# Fitting an antibody to the ATP synthase epsilon chain

A phenylalanine on one strand of the ATP synthase epsilon chain offers its ring to an approaching antibody. Leucine and valine side chains extend this nonpolar surface, and several aspartates add negative charge to the site. The binder is an antibody Fv, made of the variable domains VH and VL. Structures and outcomes here are all computed, so each verdict rests on a prediction rather than an experiment.

Target sequence: MSALKVELVAADRKVWEGEAASVSARSIDGELGILPGHTPLLGVLVTGDVRIHTGGGTETVTIDSGFLSVDHDRVVIVADNVDAASLTSAQTA

Starting Fv: VH: EVQLVQSGAEVKKPGESLKISCKGSGYTFTSYFIAWVRQMPGKGLEWMGMIYPGSSYIKYSPSFQGQVTISADKSITTAYLQWSSLKASDTAMYYCARQDLNYTSAADYWGQGTLVTVSS VL: DIVMTQTPLSSPVTLGQPASISCRSSQSSESEIFLKYFSWLQQRPGQPPRLLIYKGSDRFSGVPDRFSGSGAGTDFTLKISRVEAEDVGVYYCMQINPRSSTFGGGTKVEIK

Computed backbone of the complex, before any changes:
């Protein structure tokens, strides 16, 4: 199975979840791209877009700051502030 | 060998400024956080904040925001903690520690500490 | 913010006997994600802290195998199987968080 299981969390609530082919975000070390099979990583995210590439298209969320954890194809993004206006309604949340 | 070497002990009076240092060696300085930790006499450890020298990203504990300034000079692999106006309550041991988010996910190496004494 | 509650505050122990120290992380939206970033530090009298256990259970380089860490959920335990004189000091749990790291209040281990 070549998919990531992605959760986006803000203010103690799951804002988005679903499967994705990839996730990209801006970290303190530059642009970060996660594909299935990625080694475990904890990254600090800076102001920018988180892009979640799904079979149905790309979900884009702008965050202020936060972090990204990937481990065994589970990606969790925790954001301090999220502009969720561009996200589709929570899928299967 | 990873080492963090801090500047020497300081004896100051209230109202004076102070900048103490933490020099890292034996690793890629710009790829790890440096945290500052306060330990007041007879008390536990308090996380003050951290800096990522590679990008100058800084995060303060809410309790220390506005009370101190954290900085770094990556050209000499040194992090700093500074006060514009010391108070007697700033009397404490101050440690720097390297925070590794990816391998140990811990504060894995510590400086020897800098004792700051603020008294009239 | 995350609060680390550490017990006991003091643990007097007979040489060669076990010691057990507990730490509980408060619940928040972040604490479930950061459970794997739990560590134990030792501070001997007059010395800086040093890392003993990281990621809940992994011993850091040079740490004797009499030290072990375990945890479930938000509850973590440091065990010393046979306390030696050099183990006297204060032990802290710590949770690394990219936004704000937190220490427990400390547990003093001493020989009775």
């Amino acid at each position: 199975m070549s998919a990531l299981k992605v959760e986006l969390v803000a203010a103690d609530r799951k804002v988005w979840e679903g499967e994705a082919a990839s996730v990209s975000a801006r970290s303190i070390d530059g642009e970060l791209g996660i594909l299935p099979g990625h080694t475990p990583l904890l990254g600090v995210l800076v102001t920018g877009d988180v892009r979640i590439h799904t079979g149905g298209g790309t979900e884009t969320v702008t965050i202020d700051s936060g972090f990204l954890s990937v481990d065994h194809d589970r990606v969790v993004i925790v954001a301090d502030n999220v502009d969720a206006a561009s996200l589709t309604s929570a899928q299967t949340a | 060998e990873v080492q963090l070497v801090q500047s020497g002990a300081e004896v100051k009076k209230p109202g004076e400024s102070l900048k103490i240092s933490c020099k890292g060696s034996g690793y890629t300085f710009t790829s790890y956080f440096i945290a500052w930790v306060r330990q007041m006499p007879g008390k536990g450890l308090e996380w003050m904040g951290m800096i990522y020298p590679g990008s100058s990203y800084i995060k303060y504990s809410p309790s220390f925001q506005g009370q101190v300034t954290i900085s770094a000079d990556k050209s000499i692999t040194t992090a700093y903690l500074q006060w514009s106006s010391l108070k007697a309550s700033d009397t404490a041991m101050y440690y720097c520690a390297r925070q590794d988010l990816n391998y140990t996910s811990a504060a894995d190496y510590w400086g020897q500490g800098t004792l700051v004494t603020v008294s009239s | 913010d995350i609060v680390m509650t550490q017990t006991p505050l003091s643990s007097p122990v007979t040489l060669g006997q076990p010691a057990s120290i507990s730490c509980r992380s408060s619940q928040s939206s972040e604490s479930e994600i950061f459970l794997k970033y739990f560590s134990w530090l030792q501070q001997r009298p007059g010395q800086p802290p040093r890392l003993l256990i990281y990621k809940g259970s992994d011993r850091f380089s040079g740490v004797p195998d009499r030290f072990s860490g375990s945890g479930a959920g938000t509850d973590f335990t440091l065990k010393i199987s046979r306390v030696e004189a050099e183990d006297v000091g204060v032990y802290y749990c710590m949770q690394i968080n990219p936004r704000s790291s937190t220490f427990g209040g400390g547990t003093k281990v001493e020989i009775k």

Residues are numbered sequentially along each chain, not by an antibody convention. Each trial applies one or more swaps to the incumbent, the best design so far.

At the start, VH covers target I28, D29 and V44, and both domains touch target L42. VL also meets the phenylalanine, target F67, and forms salt bridges with target D71 and D80.

## The VL loops around target F67

Trial 1 makes the swap VL F34G in CDR-L1, where the phenylalanine rests against target L42 and F67. This is expected to hurt badly. The variant has no reliable modelled pose, so its contacts cannot be read. Glycine has no side chain, and removing the ring probably leaves a gap against the nonpolar surface.

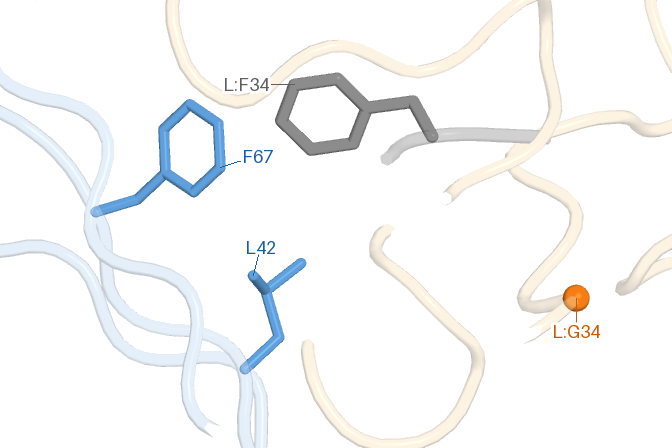
VL F34G is laid onto the earlier pose, with the old side chain in gray, the new residue in orange, and target L42 and F67 in blue. Only one of the repeated predictions is pictured each time, with dashes for its possible hydrogen bonds; the text goes by what most predictions agree on, which may be fewer bonds.

Trial 2 pairs VL F34W with VL Y37L. Both old rings touch target L42, and VL F34 also meets target F67. The pair is expected to help and becomes the incumbent. The pose shifts: VL W34 lies against target A11 and V78, while VL L37 takes up contact with target F67. A larger ring beside a smaller neighbour may fit this surface better, though neither swap can be credited alone.

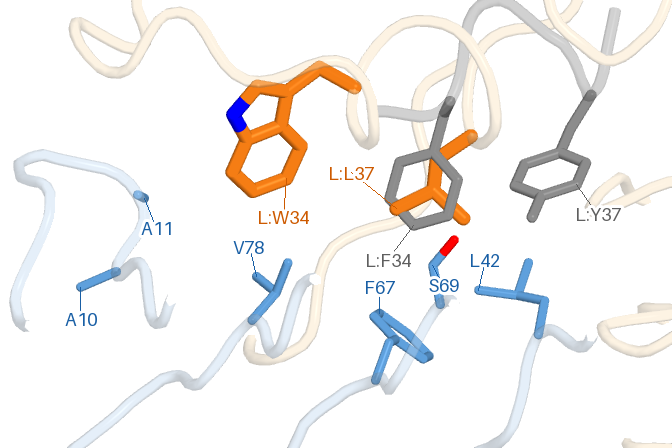
VL F34W and Y37L are shown with target A10, A11, L42, F67, S69 and V78.

In trial 3, VL N97G replaces a CDR-L3 asparagine that only grazes target F67. The swap is expected to help, and it is kept. Glycine makes the same faint contact, but CDR-L1 gains ground: VL Q27 meets target A11, and VL S29 hydrogen-bonds to the backbone of target A10 and A11. Some contacts go, including a salt bridge from VH K59 to target D80. Glycine's backbone freedom may let the loops settle differently.

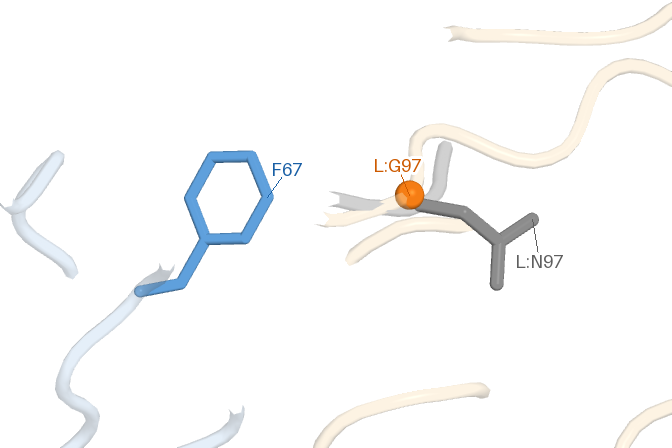
VL N97G appears beside target F67.

## CDR-L1 and the VH loops near target V44

Trial 4 combines VH F33W with VL S28M. VH F33, in CDR-H1, sits on target I28 and V44, and the serine hydrogen-bonds to the backbone of target A11 and D12. Together the swaps are expected to hurt, so the incumbent stays. The tryptophan touches target V44 but not I28, while the methionine keeps the backbone bond to target A11 and trades the bond to D12 for packing. Either loss could be responsible.

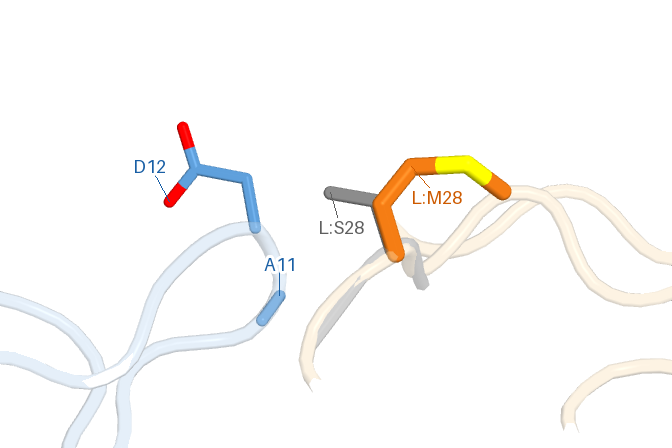
VL S28M is shown with target A11 and D12.

Trial 5 brings VH S105L and VL E30V. The CDR-H3 serine brushes target L42, and the glutamate has no consistent partner. These swaps are expected to help, and both carry forward. VH L105 now lies against target V44 and F67, whereas VL V30 merely skims target K14. Covering more nonpolar surface with leucine is a plausible reason, although that swap is never tested alone.

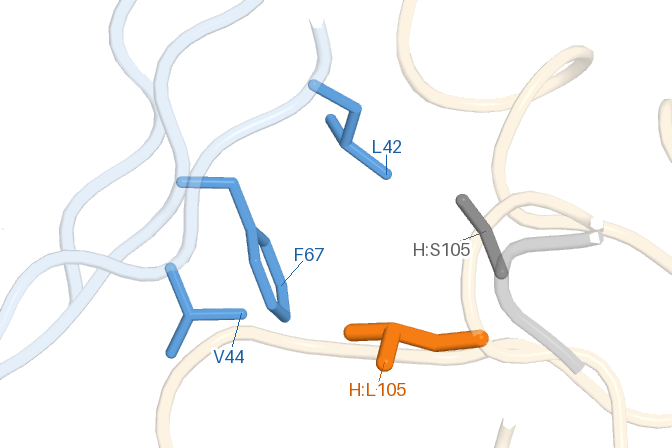
VH S105L is drawn with target L42, V44 and F67.

## The aspartates and the strands beneath VL

Trial 6 tests VL S31N with VL R99Y. The serine touches target V9, and the CDR-L3 arginine lies against target D80, forming a salt bridge. The combination is expected to hurt severely and is dropped. No dependable pose emerges. Tyrosine cannot supply the positive charge that complements an aspartate, which makes it a suspect, but the asparagine may contribute.

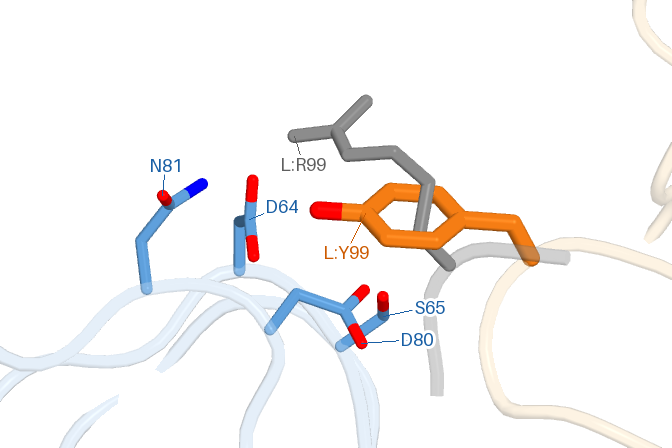
VL R99Y is shown with target D64, S65, D80 and N81.

Trial 7 makes VH Y52F and VL P98I. The CDR-H2 tyrosine touches target I28 and hydrogen-bonds to D29. The proline contacts target F67, V78, A79 and D80, and its backbone bonds to target S65. The pair is expected to hurt and is set aside. Without the hydroxyl, VH F52 keeps only target I28. VL I98 still packs broadly but loses the bond to target S65, and VL S28 loses its bonds to the target backbone. Extra nonpolar character apparently fails to repay the lost hydrogen bonds.

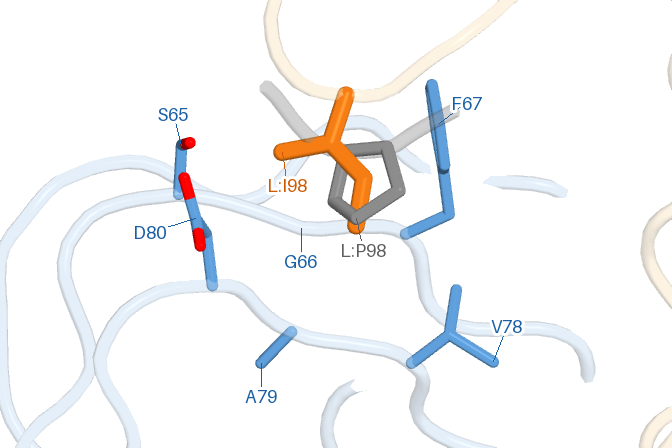
VL P98I appears with target S65, G66, F67, V78, A79 and D80.

In trial 8, the swaps are VL W34Y and VL R99H. The tryptophan spans target V9, A11 and V78, while the arginine pairs with target D80. This variant is expected to hurt greatly, leaving the incumbent in place. The tyrosine reaches only target V78, and the histidine offers target D80 a hydrogen bond instead of a salt bridge. Histidine is mostly uncharged at neutral pH, so reduced charge and reduced ring area are both likely costs.

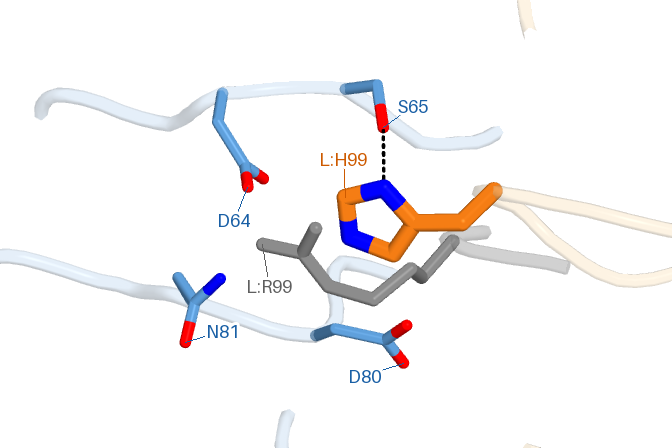
VL R99H is drawn with target D64, S65, D80 and N81.

Trial 9 is the single swap VL I33W, at a CDR-L1 position touching target S69, V76 and V78. It is expected to hurt by a wide margin and is not kept. The tryptophan retains those partners, adds target L42 and F67, and hydrogen-bonds to target S69. Yet VL S29 loses its bonds to the backbone of target A10 and A11, and VL Q27 leaves target A11. The bulky ring probably displaces the rest of its loop: a residue can gain contacts while the interface suffers.

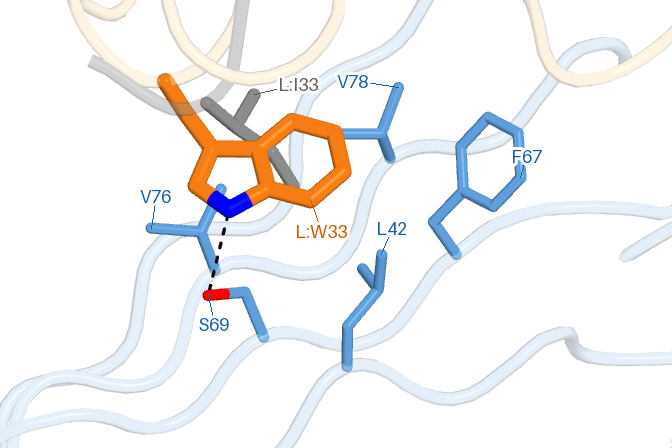
VL I33W is shown among target L42, F67, S69, V76 and V78.

## The target loops at A11 and D29

Trial 10 introduces VH L101W in CDR-H3, where the leucine rests on target L42. Little difference is expected, and leucine stays. The tryptophan moves to target S27, I28 and D29 and makes a backbone hydrogen bond with target V44. These gains may simply offset its departure from target L42 and the lost contact between VL W34 and target V9.

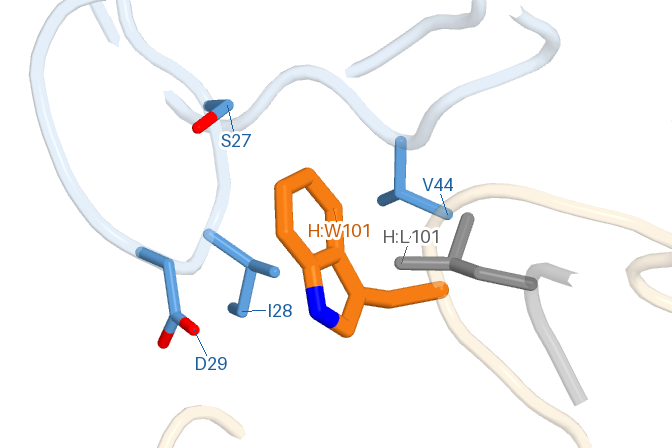
VH L101W is shown with target S27, I28, D29 and V44, the old binder laid onto the new pose.

Trial 11 combines VH Y52R, VH L101I, VL Q27I and VL S28V. In VH, the tyrosine touches target I28 and bonds to D29, and the leucine meets target L42. In VL, the glutamine touches target A11, and the serine bonds to the backbone of target A11 and D12. The set is expected to help and becomes the incumbent.

VH R52 now forms a salt bridge with target D29, and each new isoleucine keeps its predecessor's partner. VL V28 preserves the backbone bond to target A11 while leaning on D12. Nearby, VL S31 bonds to target E7 and VL W34 reaches target A10. Charge pairing and a closer CDR-L1 fit could both contribute.

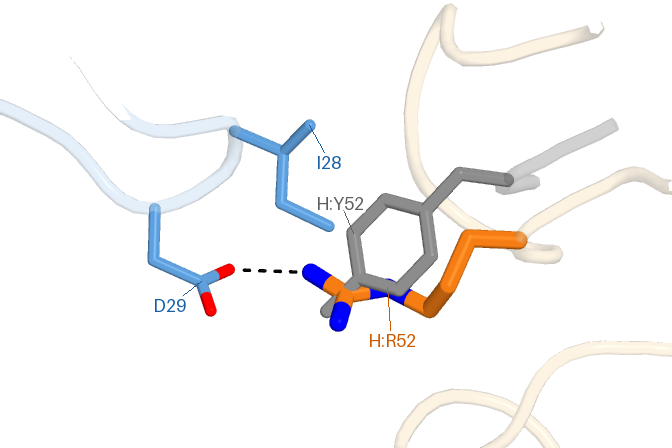
VH Y52R appears with target I28 and D29.

## CDR-L3 and target D80

Trial 12 applies VL W34V and VL R99M. The ring covers target A10, A11 and V78, and the arginine forms its bridge to target D80. The swaps are expected to hurt heavily and are discarded. Valine finds no steady contact, and methionine scarcely reaches target D80. The first is probably too short, and the second offers length without charge, but their costs cannot be separated.

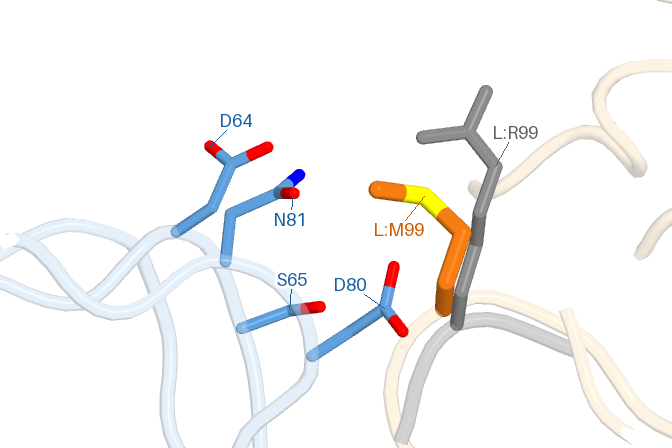
VL R99M is shown with target D64, S65, D80 and N81.

Trial 13 makes VH R52I together with VL I27T, K36P and R99V. The arginines pair with target D29 and D80, VL I27 touches target A11, and the lysine grazes target S69 and D71. Expected to hurt badly, the set goes no further. No trustworthy pose is available to explain why. Removing the positive partners of both aspartates is a likely cost, and proline may also distort CDR-L1.

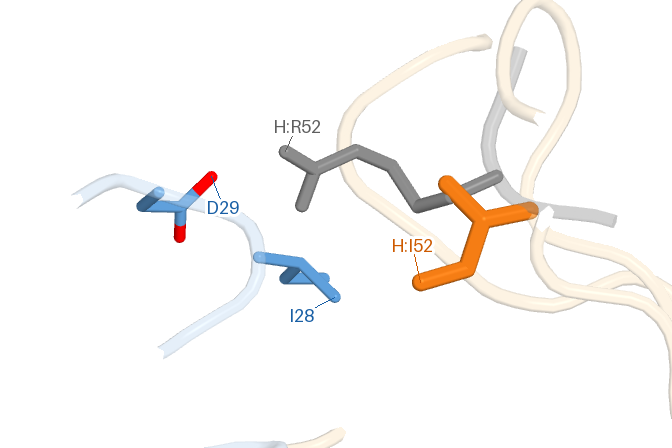
VH R52I is drawn with target I28 and D29.

Trial 14 joins VH R52I to VL E32S, I96V and P98I. Beforehand, the arginine pairs with target D29, the glutamate pairs with target R74, and VL I96 rests on target F67. The proline bonds to target S65 and lies along target V78 to D80. This combination is expected to hurt sharply, and the incumbent stands.

In a shifted pose, VH I52 moves to target L42 and VL S32 only brushes target D12 and R13, so neither salt bridge survives. VL V96 has no stable partner, and VL I98 gains target F67 but loses the bond to S65. The lost polar pairings may have helped orient the Fv.

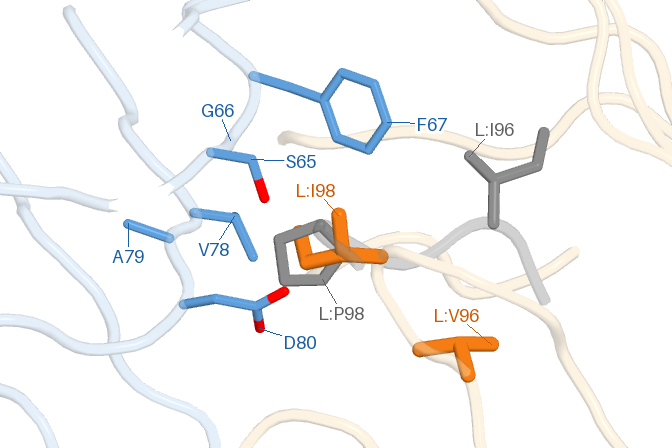
VL P98I and I96V are shown with target S65, G66, F67, V78, A79 and D80.

## The contacts at target A11 and I28

Trial 15 tests VH T104W and VL S29F. The threonine sits on target L42, while the serine bonds to the backbone of target A10 and A11 and touches R13. The expected effect is about neutral, so neither is adopted. VH W104 stays on target L42. VL F29 exchanges hydrogen bonding for packing against target A11, and the backbone bond from VL V28 to that alanine passes to VL V30. The loop seems to compensate by rearranging.

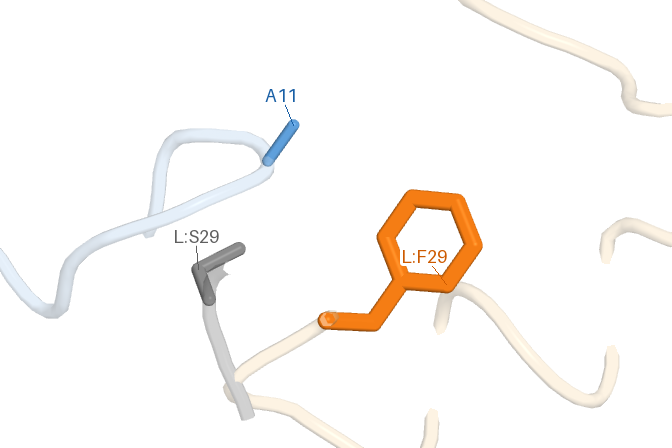
VL S29F appears beside target A11, with the old binder laid onto the new pose.

Trial 16 makes VL I27Q and VL V28S, restoring the starting residues. The isoleucine touches target A11, and the valine bonds to that residue's backbone and rests on target D12. The reversal is expected to hurt and is not kept. The glutamine still meets target A11 and the serine bonds to the backbone of target A11 and D12, but VL W34 loses target A10. The comparison supports the nonpolar pair from trial 11, although these small contact changes do not fully explain the preference.

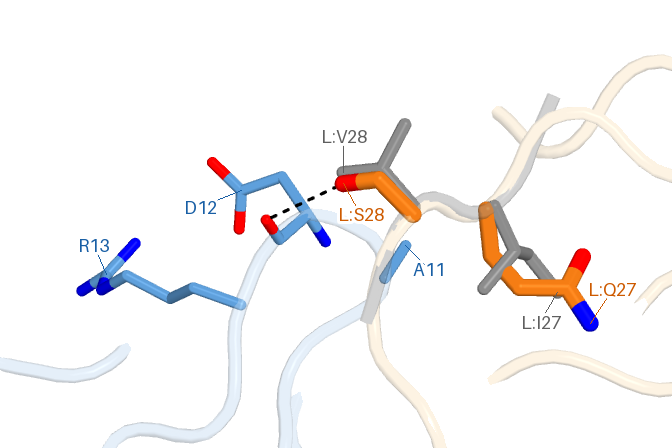
VL V28S and I27Q are drawn with target A11, D12 and R13.

Trial 17 pairs VH F33Y with VH R52S. The phenylalanine covers target I28 and V44, and the arginine touches target I28 while pairing with D29. These swaps are expected to hurt, so the incumbent remains. Tyrosine keeps the ring's partners, but serine loses the salt bridge and hardly meets target I28. VH I101 and T104 also leave target L42. The shorter, uncharged residue is the likelier cause, though the trial does not isolate it.

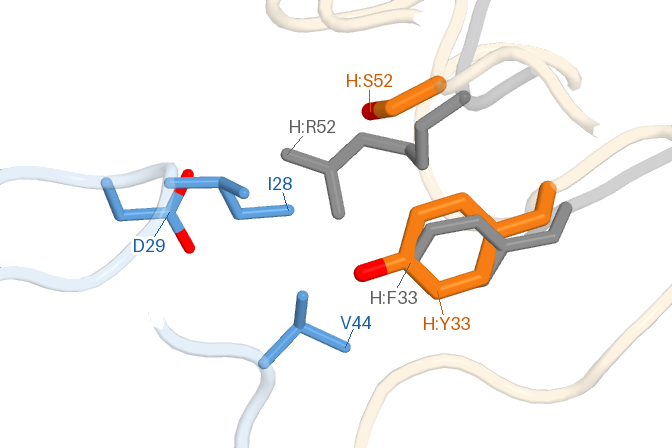
VH F33Y and R52S are shown with target I28, D29 and V44.

## The whole interface

The best design is the one from trial 11. It carries VH Y52R, L101I and S105L, along with VL Q27I, S28V, E30V, F34W, Y37L and N97G. Together these swaps are expected to help greatly relative to the start, and the interface is modelled with confidence.

Final Fv: VH: EVQLVQSGAEVKKPGESLKISCKGSGYTFTSYFIAWVRQMPGKGLEWMGMIRPGSSYIKYSPSFQGQVTISADKSITTAYLQWSSLKASDTAMYYCARQDINYTLAADYWGQGTLVTVSS VL: DIVMTQTPLSSPVTLGQPASISCRSSIVSVSEIWLKLFSWLQQRPGQPPRLLIYKGSDRFSGVPDRFSGSGAGTDFTLKISRVEAEDVGVYYCMQIGPRSSTFGGGTKVEIK

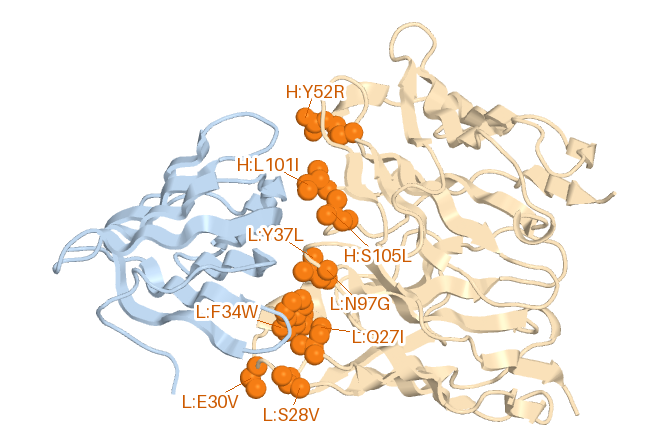
The final complex shows the target in pale blue and the binder in pale orange, with side chains that differ from the start as orange spheres.

The predictions favor nonpolar cover for the target's nonpolar surface: VH L105, VL L37 and VL I96 on target F67, VH I101 on target L42, and the rings of VH F33 and Y57 on target I28 and V44. In CDR-L1, they favor a large ring at VL 34, a more compact isoleucine at VL 33, and branched nonpolar residues at VL 27 and 28, with the loop hydrogen-bonded to the backbone around target A11.

They also favor complementary charges: VH R52 with target D29, VL R99 with target D80, and VL E32 with target R74. Every variant that removes one of these is expected to hurt, though each carries other swaps too. In CDR-L3, glycine is preferred at VL 97, beside a proline whose backbone bonds to target S65.

The changes to avoid, by these predictions, are shrinking VL 34, putting tryptophan at VL 33, and trading salt bridges or backbone hydrogen bonds for bulk alone.